# Mutations in a minibinder against a FlgO domain-containing protein

The target was a FlgO domain-containing protein from Pseudomonadota.

Target sequence: MMRSYHFARWAVAMLLAGALLSGCATTRSEVNDGDLVVASYTAADQLVAGAPWLLTESQPVLVASLANINALENSSAFGRIASEQLSSRLAQKGLTVIEMKMRKNVFIENDSGEFVLSRQVRDLSRAHNATAVLAGTYAVGRDTVFVNTRLIRVLDGVVLASYDYTLPIGPNTRSLLVTQ

Starting binder sequence: SDAGSMSAITFLGTIQRVWKVLIRGNKEDIQKAIDYLESLLPRANDDQREVIENLIEYLRRKQ

Co-folded model of the target and the binder:
């Protein structure tokens, strides 16, 4: 009885060992995705921490899609999904969030080299009583995307808070980056 | 190797300065931004070099 059980255990062990060896090929020379939700939620939390009166004074925030620095006129699915996750986290924290559907530049530069918000953004802000805009850019490296996010005061374009992060470009992140 | 490359935070700050030039669209400032980006290449790792080279190409199309 016990001798037959030992043969069956060895046969199972050999099959399991073979399966483990066969599974290694998928991890070579590829970068795994980072967690975009965690990165986006962390960024939203850090931005609000830098401007806590937005929450305590119930001030609405406009959110723009993140822009690819190499294609400011067009956003990828990555830029849209990241901004939607930022919006979701801000809403979870109790902020009133207004998502902007803009295809033009959110920023213009004044004579002193400071970023100022476009007229369209200022008009939307006035219509919604928002005092800040969440905006940002991303740059696509070979295996890493570099993201900058900022909360910007609408009145004068002052950066109230900023948070920078990176994500590895795995298969899912690459798909989002190339999808319009 | 990544020894001696720019930190991610420093690199992002650099990219933001170039982004200001893209907003302005001034041709003289575009060439200055290209020259600045080229000067960074010796300190760039593979990821940073990819961003810099693509950004130089984009700036040249805007001239």
């Amino acid at each position: 009885m016990m001798r037959s059980y030992h043969f069956a255990r060895w046969a199972v062990a050999m099959l399991l060992a073979g399966a483990l060896l066969s599974g290694c090929a998928t991890t070579r020379s590829e970068v795994n995705d980072g967690d975009l939700v965690v990165a986006s939620y962390t960024a939203a939390d850090q931005l609000v921490a830098g401007a806590p009166w937005l929450l305590t004074e119930s001030q609405p925030v406009l959110v723009a899609s993140l822009a690819n620095i190499n294609a400011l006129e067009n956003s990828s699915a990555f830029g849209r999904i990241a901004s939607e996750q930022l919006s979701s986290r801000l809403a979870q924290k109790g902020l009133t969030v207004i998502e902007m559907k803009m295809r033009k530049n959110v920023f213009i530069e004044n004579d002193s080299g400071e970023f100022v918000l476009s007229r369209q953004v200022r008009d939307l802000s006035r219509a919604h009583n928002a005092t800040a805009v969440l905006a940002g850019t991303y740059a696509v490296g070979r295996d890493t995307v570099f993201v900058n996010t900022r909360l910007i005061r609408v009145l004068d374009g002052v950066v109230l808070a900023s948070y920078d992060y990176t994500l590895p470009i795995g298969p899912n992140t690459r798909s989002l980056l190339v999808t319009q | 190797s990544d020894a001696g490359s720019m930190s991610a935070i420093t690199f992002l700050g650099t990219i933001q300065r170039v982004w200001k030039v893209l907003i302005r669209g001034n041709k003289e400032d575009i060439q200055k931004a290209i020259d600045y980006l080229e000067s960074l290449l010796p300190r760039a790792n593979d990821d940073q070099r990819e961003v810099i080279e693509n950004l130089i190409e984009y700036l040249r199309r805007k001239q």

All structures and effects on binding described here were inferred by computation, and none was observed in an experiment.

## The binder's first and third helices

The first mutant, Y58F in helix 3, left predicted binding about the same, and the starting design remained the best design so far. Neither could be placed reliably on the target, so the loss of the tyrosine hydroxyl could not be tied to any contact.

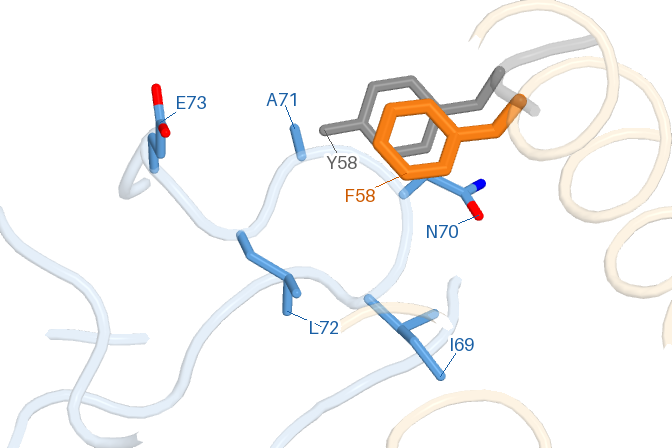
Binder mutation Y58F beside target residues I69 to E73, with the old side chain in gray, the new one in orange and the target's residues in blue. The close-ups each come from a single predicted structure, whose polar contacts are dashed; the discussion ignores those that don't recur across predictions.

A mutant combining F11V, L12M and W19S in helix 1 with L55T in helix 3 was disfavored by the calculation. Three of these mutations shrank large hydrophobic side chains, but the binder's position was still uncertain and no contact explained the result.

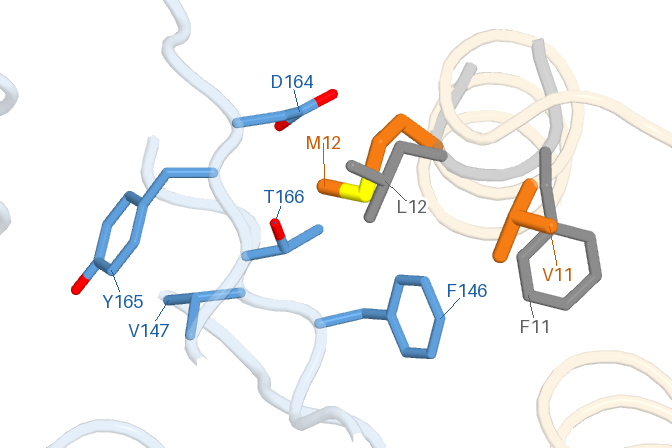
L12M and F11V near target F146, V147 and D164 to T166, with the old binder laid onto the new pose.

Q16M and R24Y in helix 1, together with L55F and Y58E in helix 3, gave a predicted loss. This mutant also lacked a well-defined binding mode, and the four effects could not be separated.

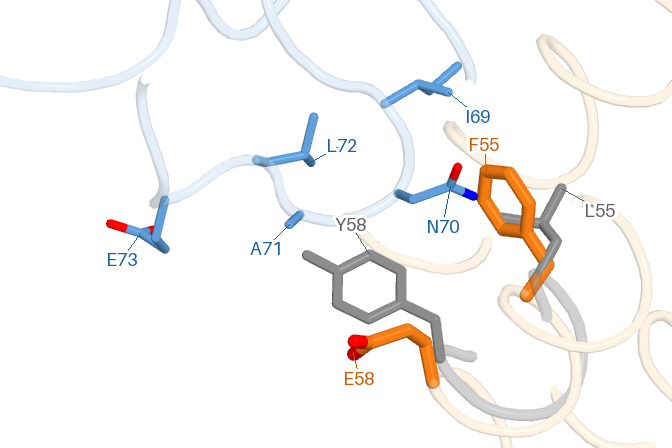
Y58E and L55F beside target I69, N70, A71, L72 and E73.

With F11Y and W19V, both in helix 1, the design was expected to be a weaker binder. One ring gained a hydroxyl and another gave way to a small branched side chain, but no dependable placement showed which mattered.

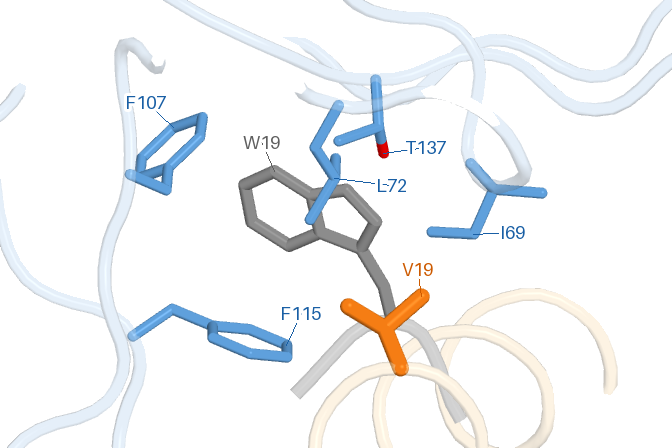
W19V with target I69, L72, F107, F115 and T137.

R24Y in helix 1 paired with D47A in helix 3 was disfavored by the calculation. The pair removed a positive and a negative charge, and the binding mode again stayed unresolved. None of the mutations up to this point was carried forward.

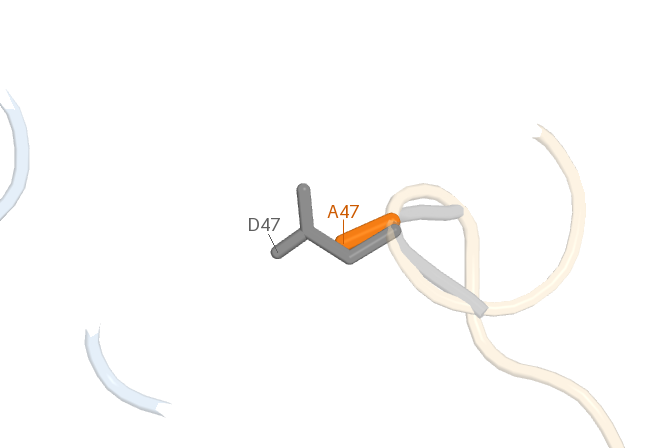
D47A with the old binder laid onto the new pose and no target residue near enough to be drawn.

## Helix 1 and the target's strands

L12F, in helix 1, produced a large predicted gain and became the best design so far. The binder now had a well-defined position, with its F12 lying against target strand residues F146, V147, D164 and T166. A broad, rigid ring probably covered this patch of sheet better than leucine could, helping to fix the helix in place. Because the mutation was made alone, the gain could be assigned to it.

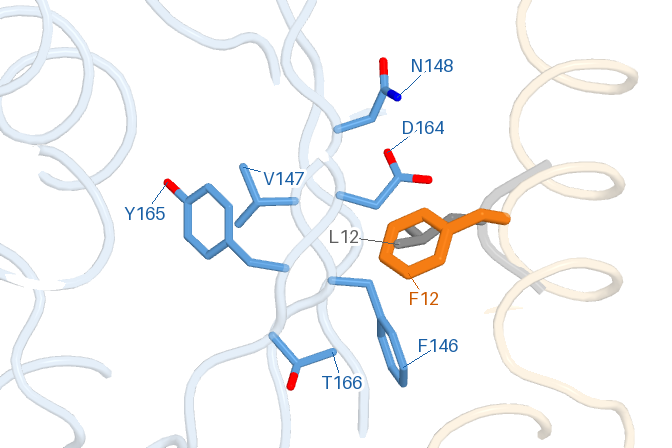
L12F with target F146 to N148 and D164 to T166.

R24K, further along helix 1, made little difference to the modelled interaction and was not kept. Binder R24 had rested against target E109 and formed a salt bridge with it. The lysine contacted E109 and F115 without that bridge, while binder F12 added a contact with target N148. Either the bridge contributed little or the new packing offset its loss.

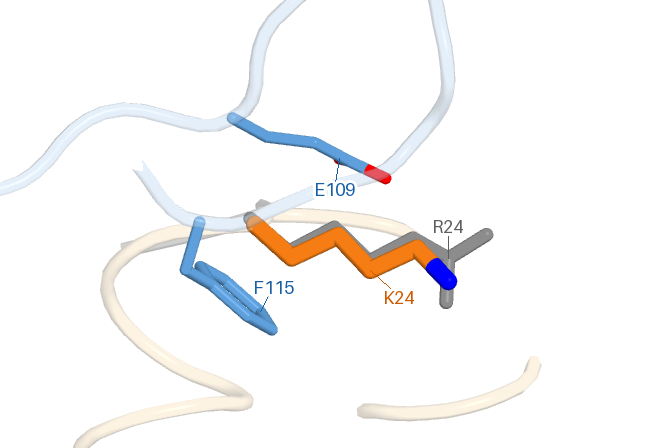
R24K beside target E109 and F115.

The modelled interface improved with I15L in helix 1, which was carried forward. The isoleucine had only grazed target I69, A139 and F146, whereas the leucine sat firmly against A139, although binder L22 lost its contact with target I69. Leucine branches further from the backbone and suits a helix better than isoleucine, and either property may have helped it settle on this nonpolar surface.

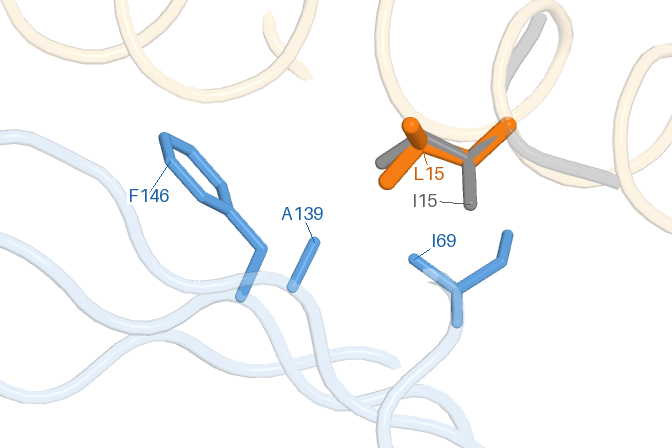
I15L among target I69, A139 and F146.

## The surfaces around target F115, R142 and A139

K20Q in helix 1 and D46K in helix 3 together weakened the modelled interaction and were discarded. Binder K20 had lain against target F115, but the shorter glutamine found no lasting partner. Binder D46 had formed a salt bridge with target R142, which the lysine, now of the same charge, only brushed. Binder W19 also lost its packing with target I69, and binder Y58 its hydrogen bond to target E73. Either mutation could have caused the decline.

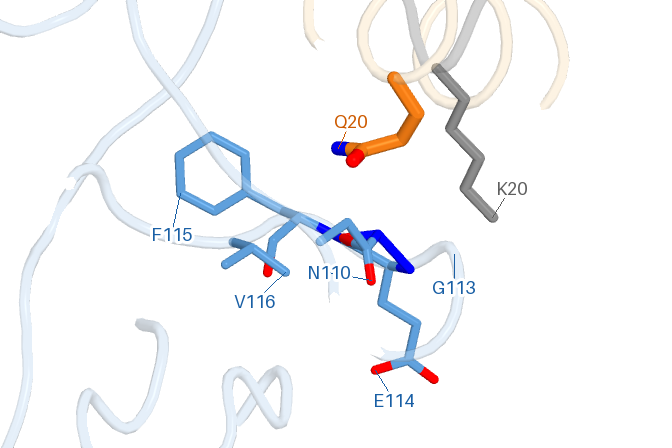
K20Q near target N110 and G113 to V116.

V51S, in helix 3, caused a large predicted loss and was not retained. The valine had fitted against target A139 and F146. Serine made only glancing contact with N70, A139, V140 and G141, and a new contact between binder N54 and target N70 did not compensate. The small polar side chain probably left a hydrophobic site underfilled.

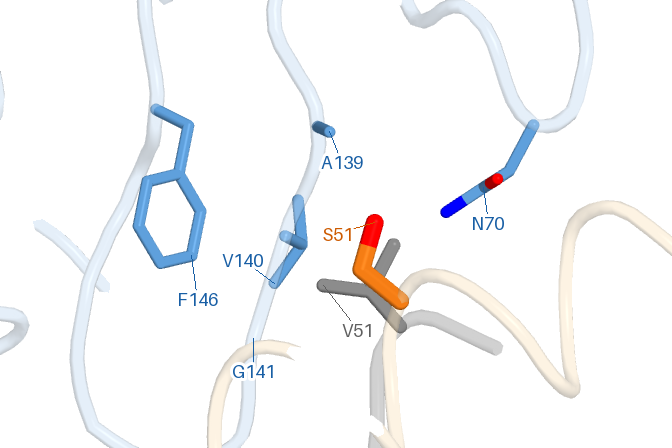
V51S with target N70, A139 to G141 and F146.

The L15M mutant was expected to be a weaker binder, so leucine stayed. Its firm contact with target A139 gave way to light contacts between methionine and target I69 and A139. Binder W19 traded target I69 for G136 and R150, and binder K20 lost target F115. With both isoleucine and methionine less favored than leucine, position 15 appeared to depend on shape as well as hydrophobicity.

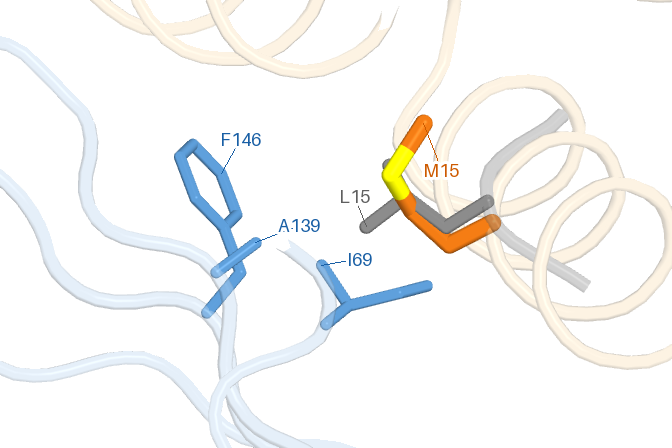
L15M among target I69, A139 and F146.

## Target R150 and the flanking loops

W19E in helix 1 with E50R in helix 3 gave a predicted gain, and both were carried forward. The tryptophan had covered target I69, L72, F107 and T137. Of these, glutamate kept only L72, but it formed a salt bridge with target R150, while binder Q16 lost its hydrogen bond and packing with that arginine. Binder L55 also lost contact with target N70.

At binder position 50, arginine lay against target G141 and R142 as glutamate had, but brought a positive charge close to R142. The new salt bridge therefore seemed the likelier source of the gain, although neither mutation was tested alone.

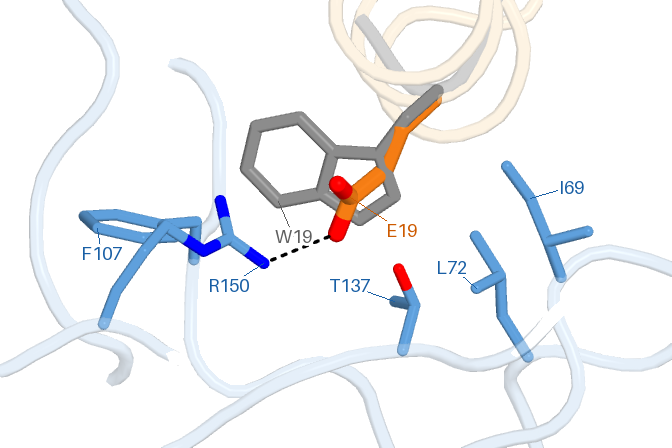
W19E with target I69, L72, F107, T137 and R150.

The next mutant carried A8N and G13E in helix 1 and R50Y and Y58L in helix 3. The modelled interaction got stronger, making this the best design so far. Binder Y50 kept the packing against target G141 and R142 without the like-charge pairing, which may have relieved repulsion. Binder N8 lightly touched target F146 and T166, where alanine had made no persistent contact, and position 13 had no regular target partner before or after.

Binder Y58 had contacted target I69, N70 and A71 and hydrogen-bonded to E73, whereas L58 retained only N70. The salt bridge between binder D46 and target R142 also disappeared. Those interactions were evidently dispensable in this combination, but the gain could not be credited to any one mutation.

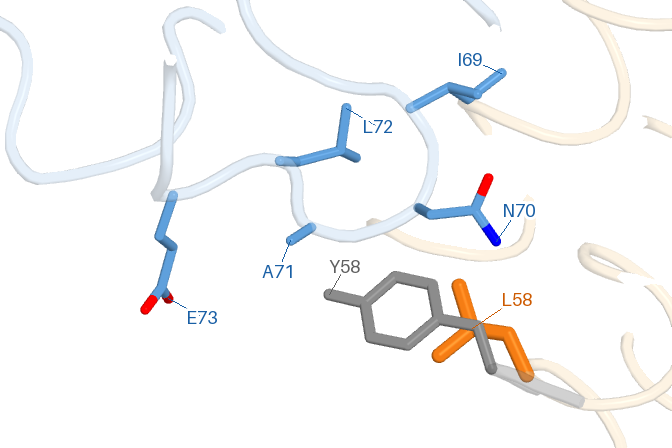
Y58L beside target I69, N70, A71, L72 and E73.

With E19D in helix 1 and Q48V in helix 3, the modelled interface deteriorated, and the pair was dropped. Aspartate lost the glutamate's salt bridge to target R150 and its packing with L72, only skimming I69, N105 and T137. Binder position 48 touched target F146 lightly in both designs. New contacts of binder L15, Q16 and I23 with target A139, R150 and N105, respectively, did not make up the difference. Aspartate was plausibly too short to reach R150, though Q48V may also have contributed.

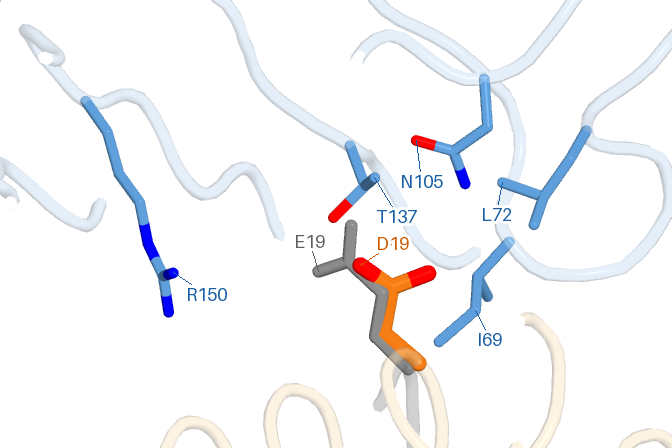
E19D with target I69, L72, N105, T137 and R150.

F11W in helix 1 with D47Y in helix 3 was strongly disfavored by the calculation and was not kept. The mutant could no longer be positioned with confidence. Binder F11 had rested on target F146. Binder D47 had hydrogen-bonded to the backbone of target R142, D143 and T144 and to the T144 side chain, and had packed against D143, T144 and F146, despite the nearby negative charge of D143. Tyrosine was unlikely to reproduce this compact network, and tryptophan may have crowded F146, but the two effects were not separated.

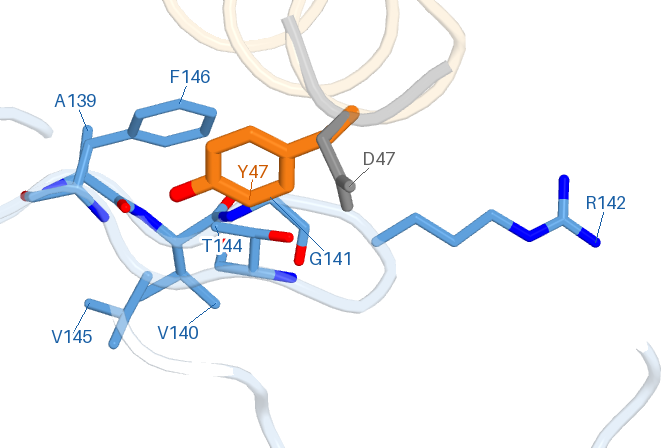
D47Y near target A139 to R142 and T144 to F146, with the mutant laid onto the earlier design's pose.

## The complex

The best design overall carried A8N, L12F, G13E, I15L, W19E, E50Y and Y58L. It was expected to be a much stronger binder than the starting design, and its modelled interface was well defined.

Final binder sequence: SDAGSMSNITFFETLQRVEKVLIRGNKEDIQKAIDYLESLLPRANDDQRYVIENLIELLRRKQ

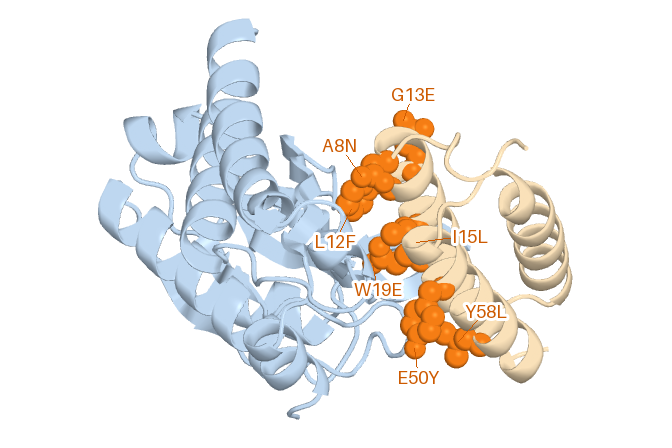
The whole final complex, with the target in pale blue, the binder in pale orange and the side chains that differ from the start as orange spheres.

## What the predictions favored against this target

The predictions favored a hydrophobic center around target F146, A139 and I69. The clearest preferences in the binder were phenylalanine at position 12, leucine at 15 and valine at 51. In the final model, binder F11 also contacted target F146, and binder L15 and L55 rested on target I69.

Around this center, the favored design had a glutamate at binder position 19 reaching target R150, an aspartate at 47 bonding to target R142 to T144, and an uncharged ring at 50 against target G141 and R142. Evidence for these came from combined mutations and was less certain. Binder K20, I23 and R24 covered the target surface formed by F107, I108, E109 and F115, with lysine tolerated at 24, while binder N54 and L58 met target N70.

The calculations argued against serine at binder position 51 and against methionine or isoleucine at 15. More tentatively, they disfavored shortening E19, pairing K20Q with D46K, and placing bulkier rings at 11 and 47 together.